Minibinder mutations against a bacterial bAvd-like domain-containing protein

Target sequence: MALYYHLPVYKASYDLLLAIFLLTKNFSREYKYTIGEDLKKTAAEMILNIYRANSAAAKKEIIQKARENLEVIRLYTRLLKDLKQISAEKLIQVNELIESVSRQTAGWQNSSK

Starting binder sequence: MSEEIKVTYEELIKILKEAGAKNPEKFIDEDKSVYYIVKPEENGAHVQVWEDGEKLAEYKVGIDKNGNSYYYPVQ

A model of the two together, with the target as the first chain:
């Protein structure tokens, strides 16, 4: 079992989690305790699933759950941009982190049982 | 196949950049307490992370034609 914080996929997931917490920090009250909370919870579930996959014998299903969490994050961040709660520049920055996690988890899933 | 080589963080980053990765330092944080064993591959690398004779992690690096890199653990 690899020590998880030396794995690039964990670093990418943590960077996304941190970006989500920073992104939601300045939301107006209307969004902060609704979509903002859901977004933070989903990001936390994603990294937990990555952590669990690292220690599991059969990883594909757990990685798939992490990838589903990631798609919810993608949906919500696009929605926030369309609602003008985040800038296009911020969406681009977050999307780069999302794509990093997506590519790494896809490669991991394809190499796993 | 290429031979495995023992390297520092700075040397690892240089090897990945020479293999075509644009920004490998965005994916791998520096840790001066570890060393890396790297085996270059046709489209990437195989990387092990070691500290004091103990393997801490092992992963593969894939690098596409545009220089985008992705990293995934091996079992």
């Amino acid at each position: 079992m690899a020590l998880y914080y030396h794995l690039p996929v964990y670093k990418a997931s943590y960077d996304l989690l941190l970006a989500i917490f920073l992104l939601t920090k300045n939301f107006s009250r209307e969004y902060k305790y609704t979509i903002g909370e859901d977004l933070k919870k989903t990001a936390a579930e994603m990294i937990l699933n990555i952590y669990r996959a690292n220690s599991a014998a059969a990883k594909k299903e757990i990685i798939q759950k992490a990838r589903e969490n990631l798609e919810v994050i993608r949906l919500y961040t696009r929605l926030l941009k369309d609602l003008k709660q985040i800038s296009a520049e911020k969406l681009i920055q977050v999307n780069e982190l999302i794509e990093s996690v997506s590519r790494q988890t896809a490669g991991w899933q394809n190499s796993s049982k | 196949m290429s031979e495995e080589i023992k390297v520092t963080y700075e040397e690892l980053i240089k090897i990945l950049k020479e293999a075509g990765a644009k920004n490998p330092e965005k994916f791998i944080d520096e840790d001066k307490s570890v060393y890396y064993i790297v085996k270059p591959e046709e489209n990437g690398a195989h990387v092990q992370v070691w500290e004091d004779g103990e393997k801490l992690a092992e992963y593969k690096v894939g690098i596409d034609k545009n220089g985008n890199s992705y990293y995934y653990p091996v079992q």

The 75-residue binder lay against two stretches of the target, one from L3 to K11 and the other from R103 to S111, and also reached target K59. No experiment stands behind these structures or binding outcomes; all are predictions. Each step mutated the parent sequence, meaning the best design up to that point.

In step 1, the affinity of the I28->M, D31->L variant was estimated to be far lower than the parent's. In a binder loop, I28 had grazed target P8 and K11, while D31 had rested on target H6. The variant could not be placed reliably on the target. Leucine may have been a poor substitute for a carboxylate beside histidine, though either mutation could have been responsible.

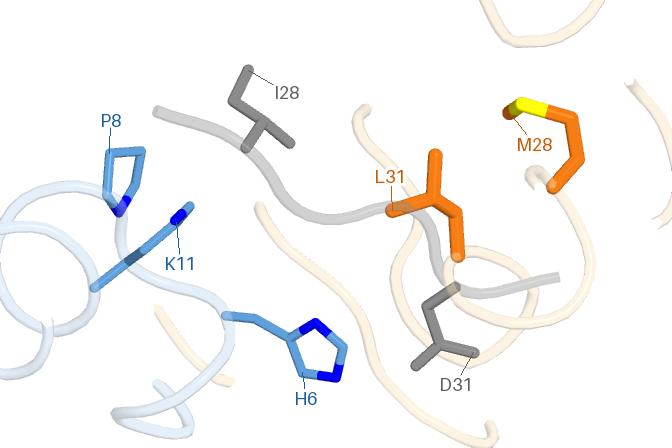
D31->L and I28->M overlaid on the parent pose near target H6, P8 and K11, with old side chains gray, new ones orange and target residues blue. Dashes in these pictures mark polar contacts in a single prediction; some don't hold up in repeat predictions, and the text doesn't count them.

Step 2 introduced A57->M and Y72->H, and predicted affinity fell. A57, on the binder's fourth strand, had touched target H6 and L7, and loop residue Y72 had lain against target G107, W108 and S111. The new binding mode was uncertain. Methionine may have been too long, or histidine too small and polar to cover the surface exposed at the glycine.

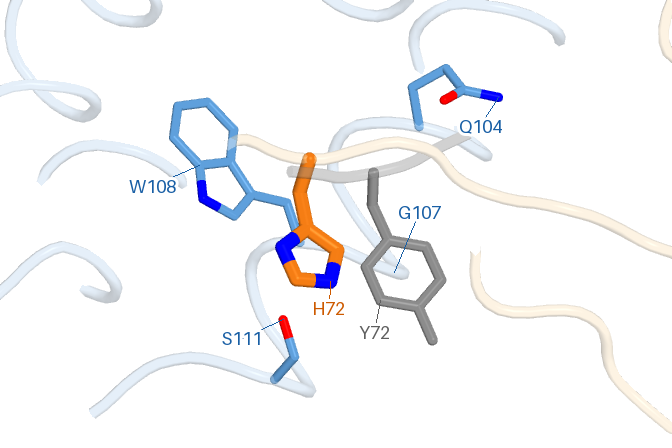
Y72->H with target Q104, G107, W108 and S111.

For Y70->F with P73->K in step 3, the short version was likely worse binding. In the same binder loop, Y70 had contacted target R103, and P73 had nestled against target L7, V9 and W108. No dependable pose emerged. Putting a flexible, charged lysine on that hydrophobic patch seemed a likelier cause than losing a hydroxyl.

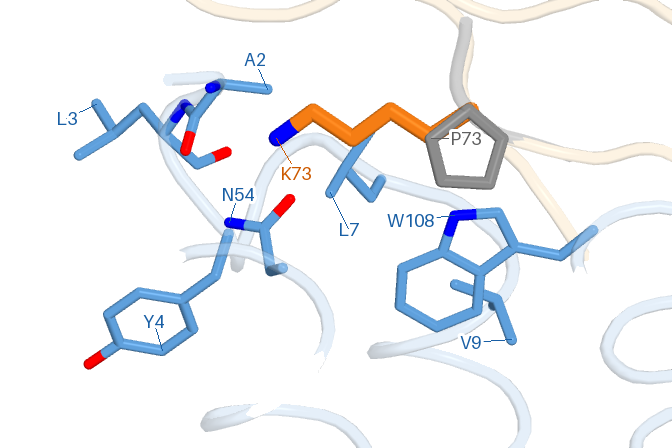
P73->K overlaid on the parent pose near target L7, V9 and W108.

When step 4 introduced F27->L, I28->M and Y71->Q, modelled binding became much looser. Binder F27 had only brushed target P8, K11, S100 and Q104, whereas Y71 had packed against P8 and Q104. The variant's position was unresolved. Aromatic rings pair well with proline, and two had been removed near P8.

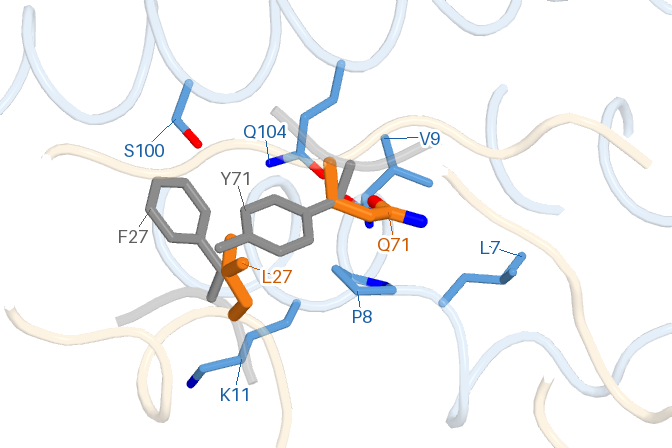
Y71->Q and F27->L with target P8, K11, S100 and Q104.

In step 5, F27->L and Y71->E greatly weakened predicted binding. The same two rings were gone, and again no clear pose formed. I28 was intact this time, so a large loss did not require mutating it.

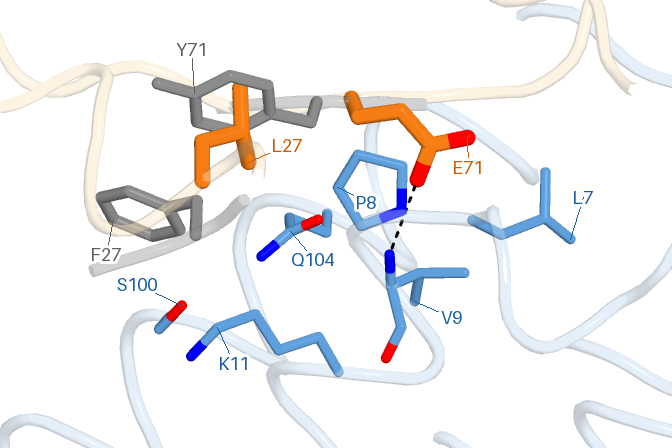
Y71->E and F27->L with target P8, K11, S100 and Q104.

As far as predicted binding went, D29->N with A57->V in step 6 was beneficial, and the variant became the parent. Binder D29 had formed a salt bridge with target K11. Neutral N29 stayed against K11, and also packed against target Y5 and hydrogen-bonded to its backbone, using an amide that can donate a hydrogen bond. V57 kept the H6 and L7 contacts and reached target L3, which binder L56 stopped packing against, along with H6. Elsewhere in the binder, the E30 backbone bonded to Y5, D31 gained a hydrogen bond to H6, and V34 settled against H6. Together these gains appeared to outweigh the salt bridge.

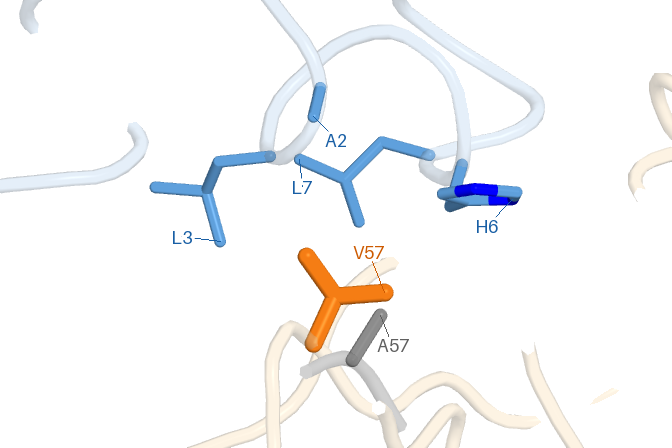
A57->V with target L3, H6 and L7.

In step 7, the K39->R, Y70->A, Q75->N variant was estimated to have higher affinity than the parent, and replaced it. Position 39, on the binder's second strand, made no lasting target contact with either residue. A70 still touched target R103, so that contact needed no ring. At the binder's C-terminus, Q75 had no steady partner in the parent, but the shorter N75 hydrogen-bonded to target N54, including its backbone. Binder F27 also packed against target Q104. The new bonds were a plausible, though not isolated, source of the gain.

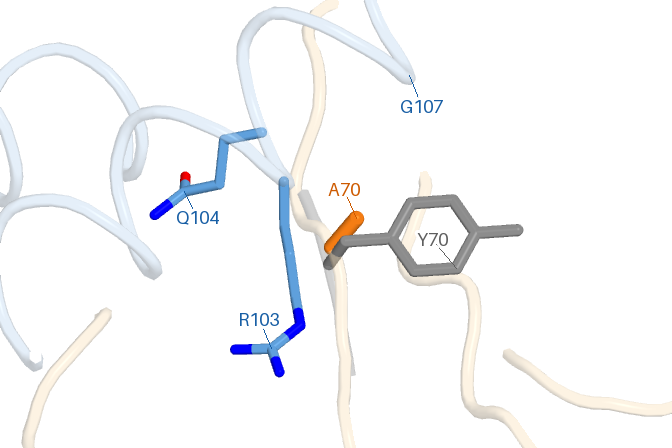
Y70->A with target R103, Q104 and G107.

Step 8 made D31->Y alone, and predicted affinity dropped sharply. Binder D31 had both packed against and hydrogen-bonded to target H6, and with tyrosine there was no reliable pose. This spot apparently suited a short polar side chain better than a bulky ring, consistent with the leucine in step 1.

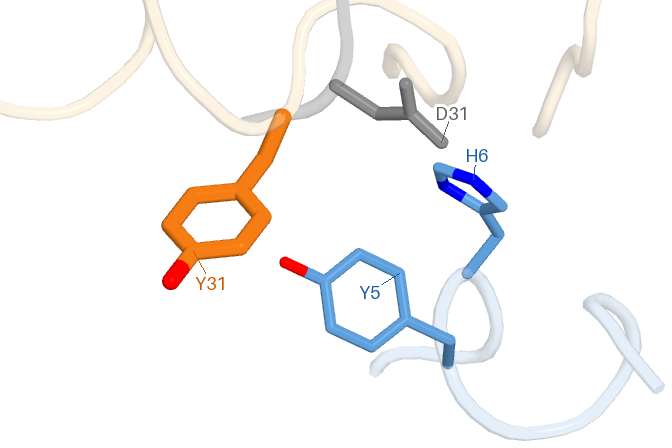
D31->Y overlaid on the parent pose near target Y5 and H6.

V34->E, Y59->F and A70->N in step 9 came out as likely worse binding. Binder loop residue E34 added a hydrogen bond to target H6, F59 on the fourth strand kept tyrosine's contact with target P8, and N70 bonded to the backbone of target R103 and Q104. Binder N75 also bonded to target W108, and L56 regained L3. However, binder D31 lost its bond to H6, F27 left Q104, and N68 left R103. E34 may have competed with D31 for the histidine, and the new hydrogen bonds brought no net benefit.

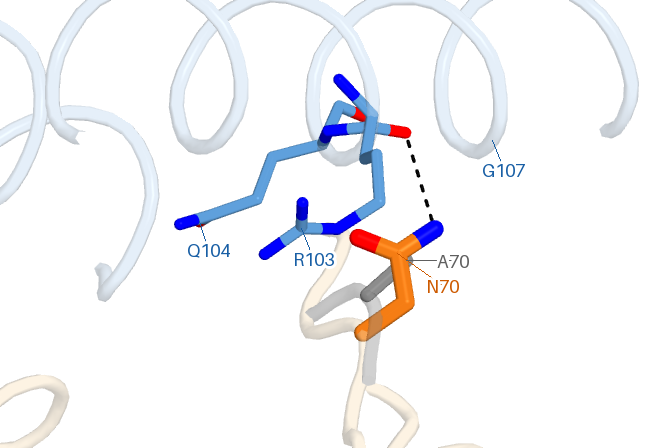
A70->N with target R103, Q104 and G107.

With E30->I and D31->I in step 10, binding was expected to be far looser. Binder E30 had held target Y5 through its backbone, and D31 had held H6. The complex was poorly defined. Isoleucine's side chain cannot hydrogen-bond to histidine, and its branching may also have distorted the loop.

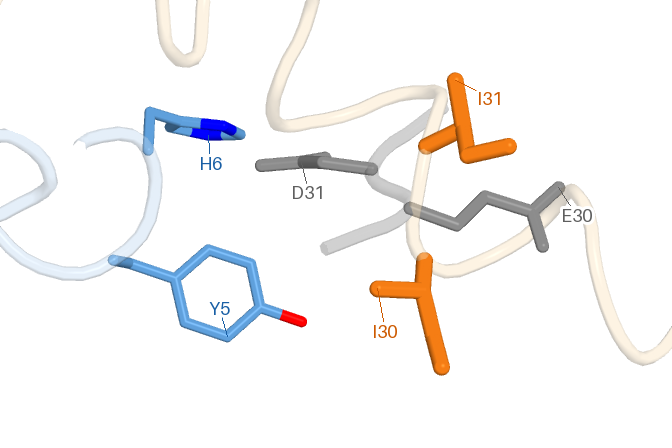
D31->I and E30->I overlaid on the parent pose near target Y5 and H6.

In step 11, F27->P, V34->S and Y59->N severely weakened modelled binding. These binder residues had packed against target Q104, H6 and P8, respectively. All three replacements offered less nonpolar surface, which may explain why no convincing pose remained.

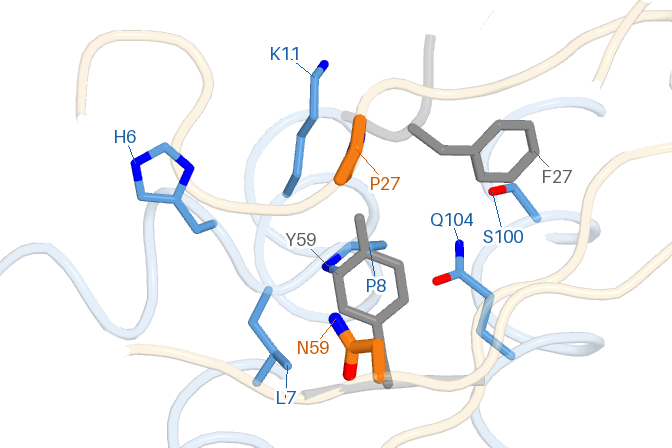
F27->P and Y59->N overlaid on the parent pose near target P8 and Q104.

For predicted binding, N29->V with Y59->R in step 12 was strongly detrimental. Valine lacked the amide with which binder N29 had bonded to the target Y5 backbone, and arginine replaced the ring on target P8 with a charged chain. Either could have left the pose uncertain.

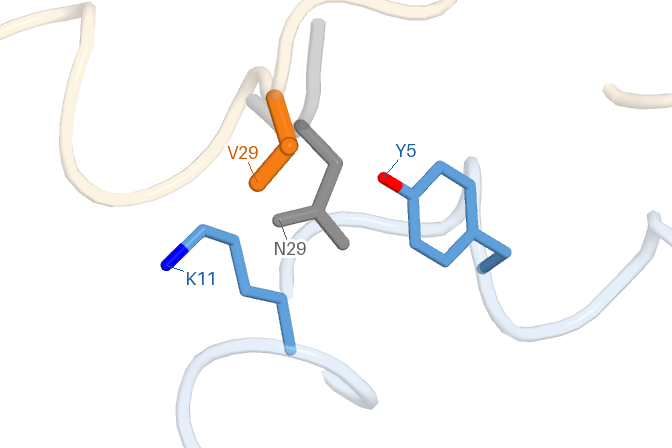
N29->V overlaid on the parent pose near target Y5 and K11.

In step 13, the affinity of the E51->M, N68->A variant was estimated to exceed the parent's, and both mutations were kept. Position 51, on the binder's third strand, had no stable target contact before or after. Loop residue N68 had packed against target R103, which A68 only skimmed. The contacts did not explain the gain.

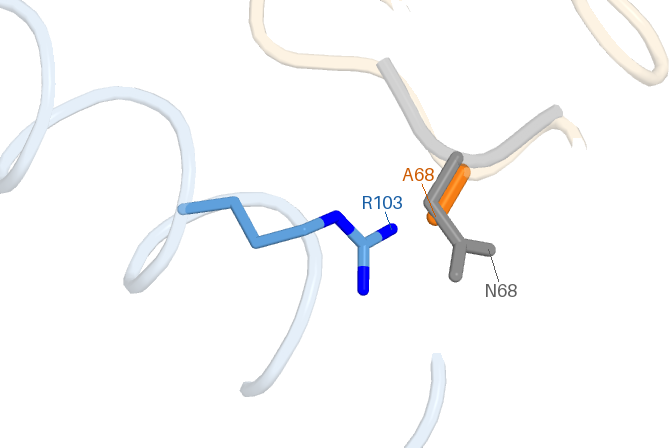
N68->A with target R103.

Step 14 brought A70->Q and Y71->R, and computed affinity was greatly lowered. Binder A70 had touched target R103, and Y71 had covered target P8. The variant had no well-defined pose. As with glutamine and glutamate at position 71, losing the ring was a plausible cause, and arginine may also have been repelled by R103.

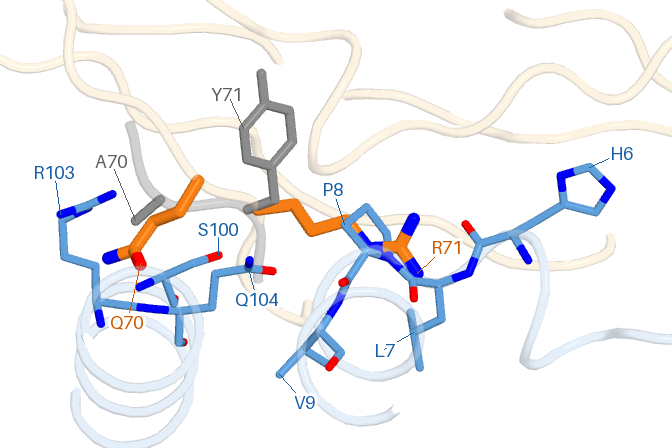
Y71->R and A70->Q overlaid on the parent pose near target P8, R103 and Q104.

The verdict on V57->W, Y71->Q and Y72->H in step 15 was likely much worse binding. Binder V57 had fitted among target L3, H6 and L7, where tryptophan, like methionine earlier, may have been too large. The tyrosines on target P8 and W108 were replaced too, and the binder could not be confidently positioned.

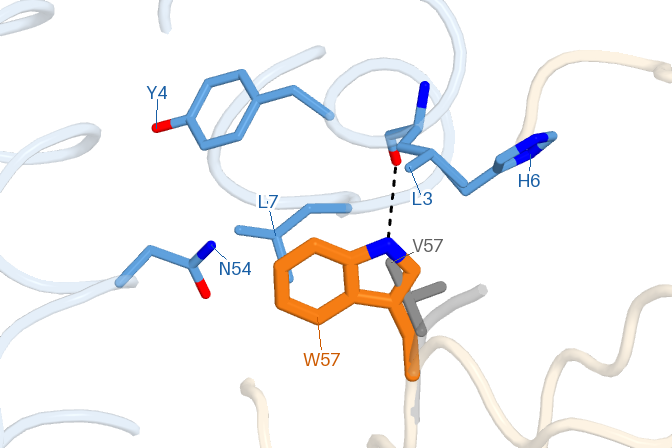
V57->W with target L3, H6 and L7.

Introducing E30->M and Y59->D in step 16 gave far looser predicted binding. No trustworthy pose resulted. Binder E30 had bonded to target Y5 through its backbone, which methionine retains, so suspicion fell more on exchanging the ring against target P8 for a small charged group.

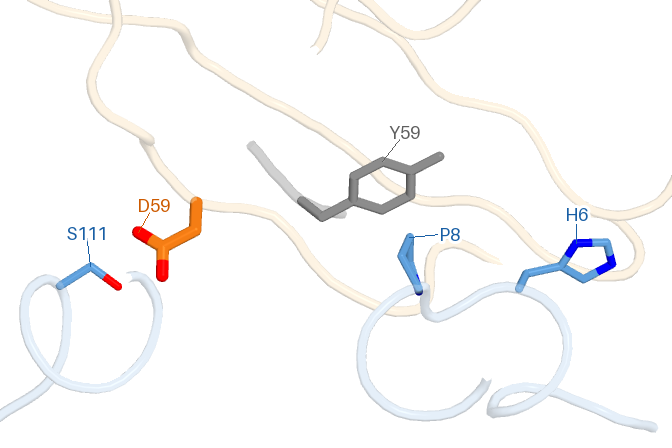
Y59->D overlaid on the parent pose near target H6, P8 and S111.

In step 17, G62->P strengthened predicted binding and was carried forward. This fourth-strand position made no steady target contact as either residue, and the binder lost both the S69 backbone bond and the A70 contact to target R103. Proline may have stiffened the binder, but the contacts themselves did not account for the improvement.

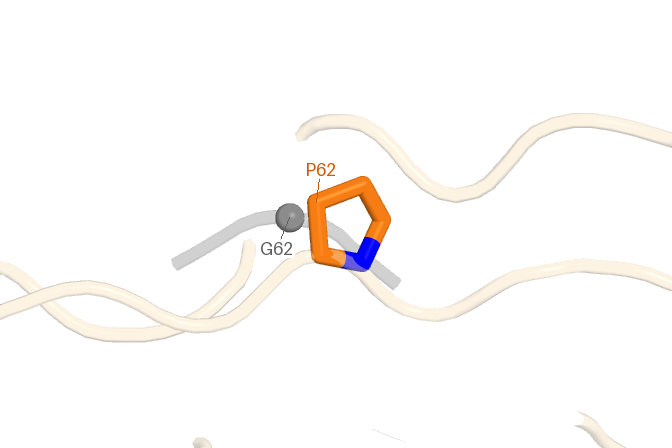
G62->P, with no target residue close enough to be drawn.

That variant was the best overall, carrying D29->N, K39->R, E51->M, A57->V, G62->P, N68->A, Y70->A and Q75->N. It had a confidently modelled interface and was predicted to bind far better than the starting design.

Final binder sequence: MSEEIKVTYEELIKILKEAGAKNPEKFINEDKSVYYIVRPEENGAHVQVWMDGEKLVEYKVPIDKNGASAYYPVN

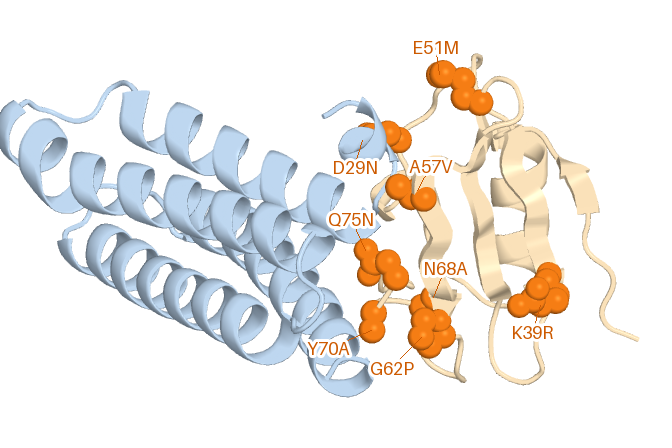
The final complex, with the target pale blue, the binder pale orange and side chains that differ from the start as orange spheres.

The predictions favored short polar side chains at binder positions 29 and 31, with asparagine bonding to the target Y5 backbone and aspartate to H6. They favored compact nonpolar residues around H6, namely V34, V49 and V57, the last also reaching L3 and L7. Binder rings covered much of the rest: Y59 and Y71 on target P8, F27 on Q104, Y72 on G107, W108 and S111, and P73 on L7, V9 and W108. Binder N75 added hydrogen bonds to target N54 and K59, while close packing on R103 appeared dispensable. The predictions argued against hydrophobic or bulky residues at 31, large ones at 57, and polar or charged replacements for the rings, although among these only D31->Y was tested alone.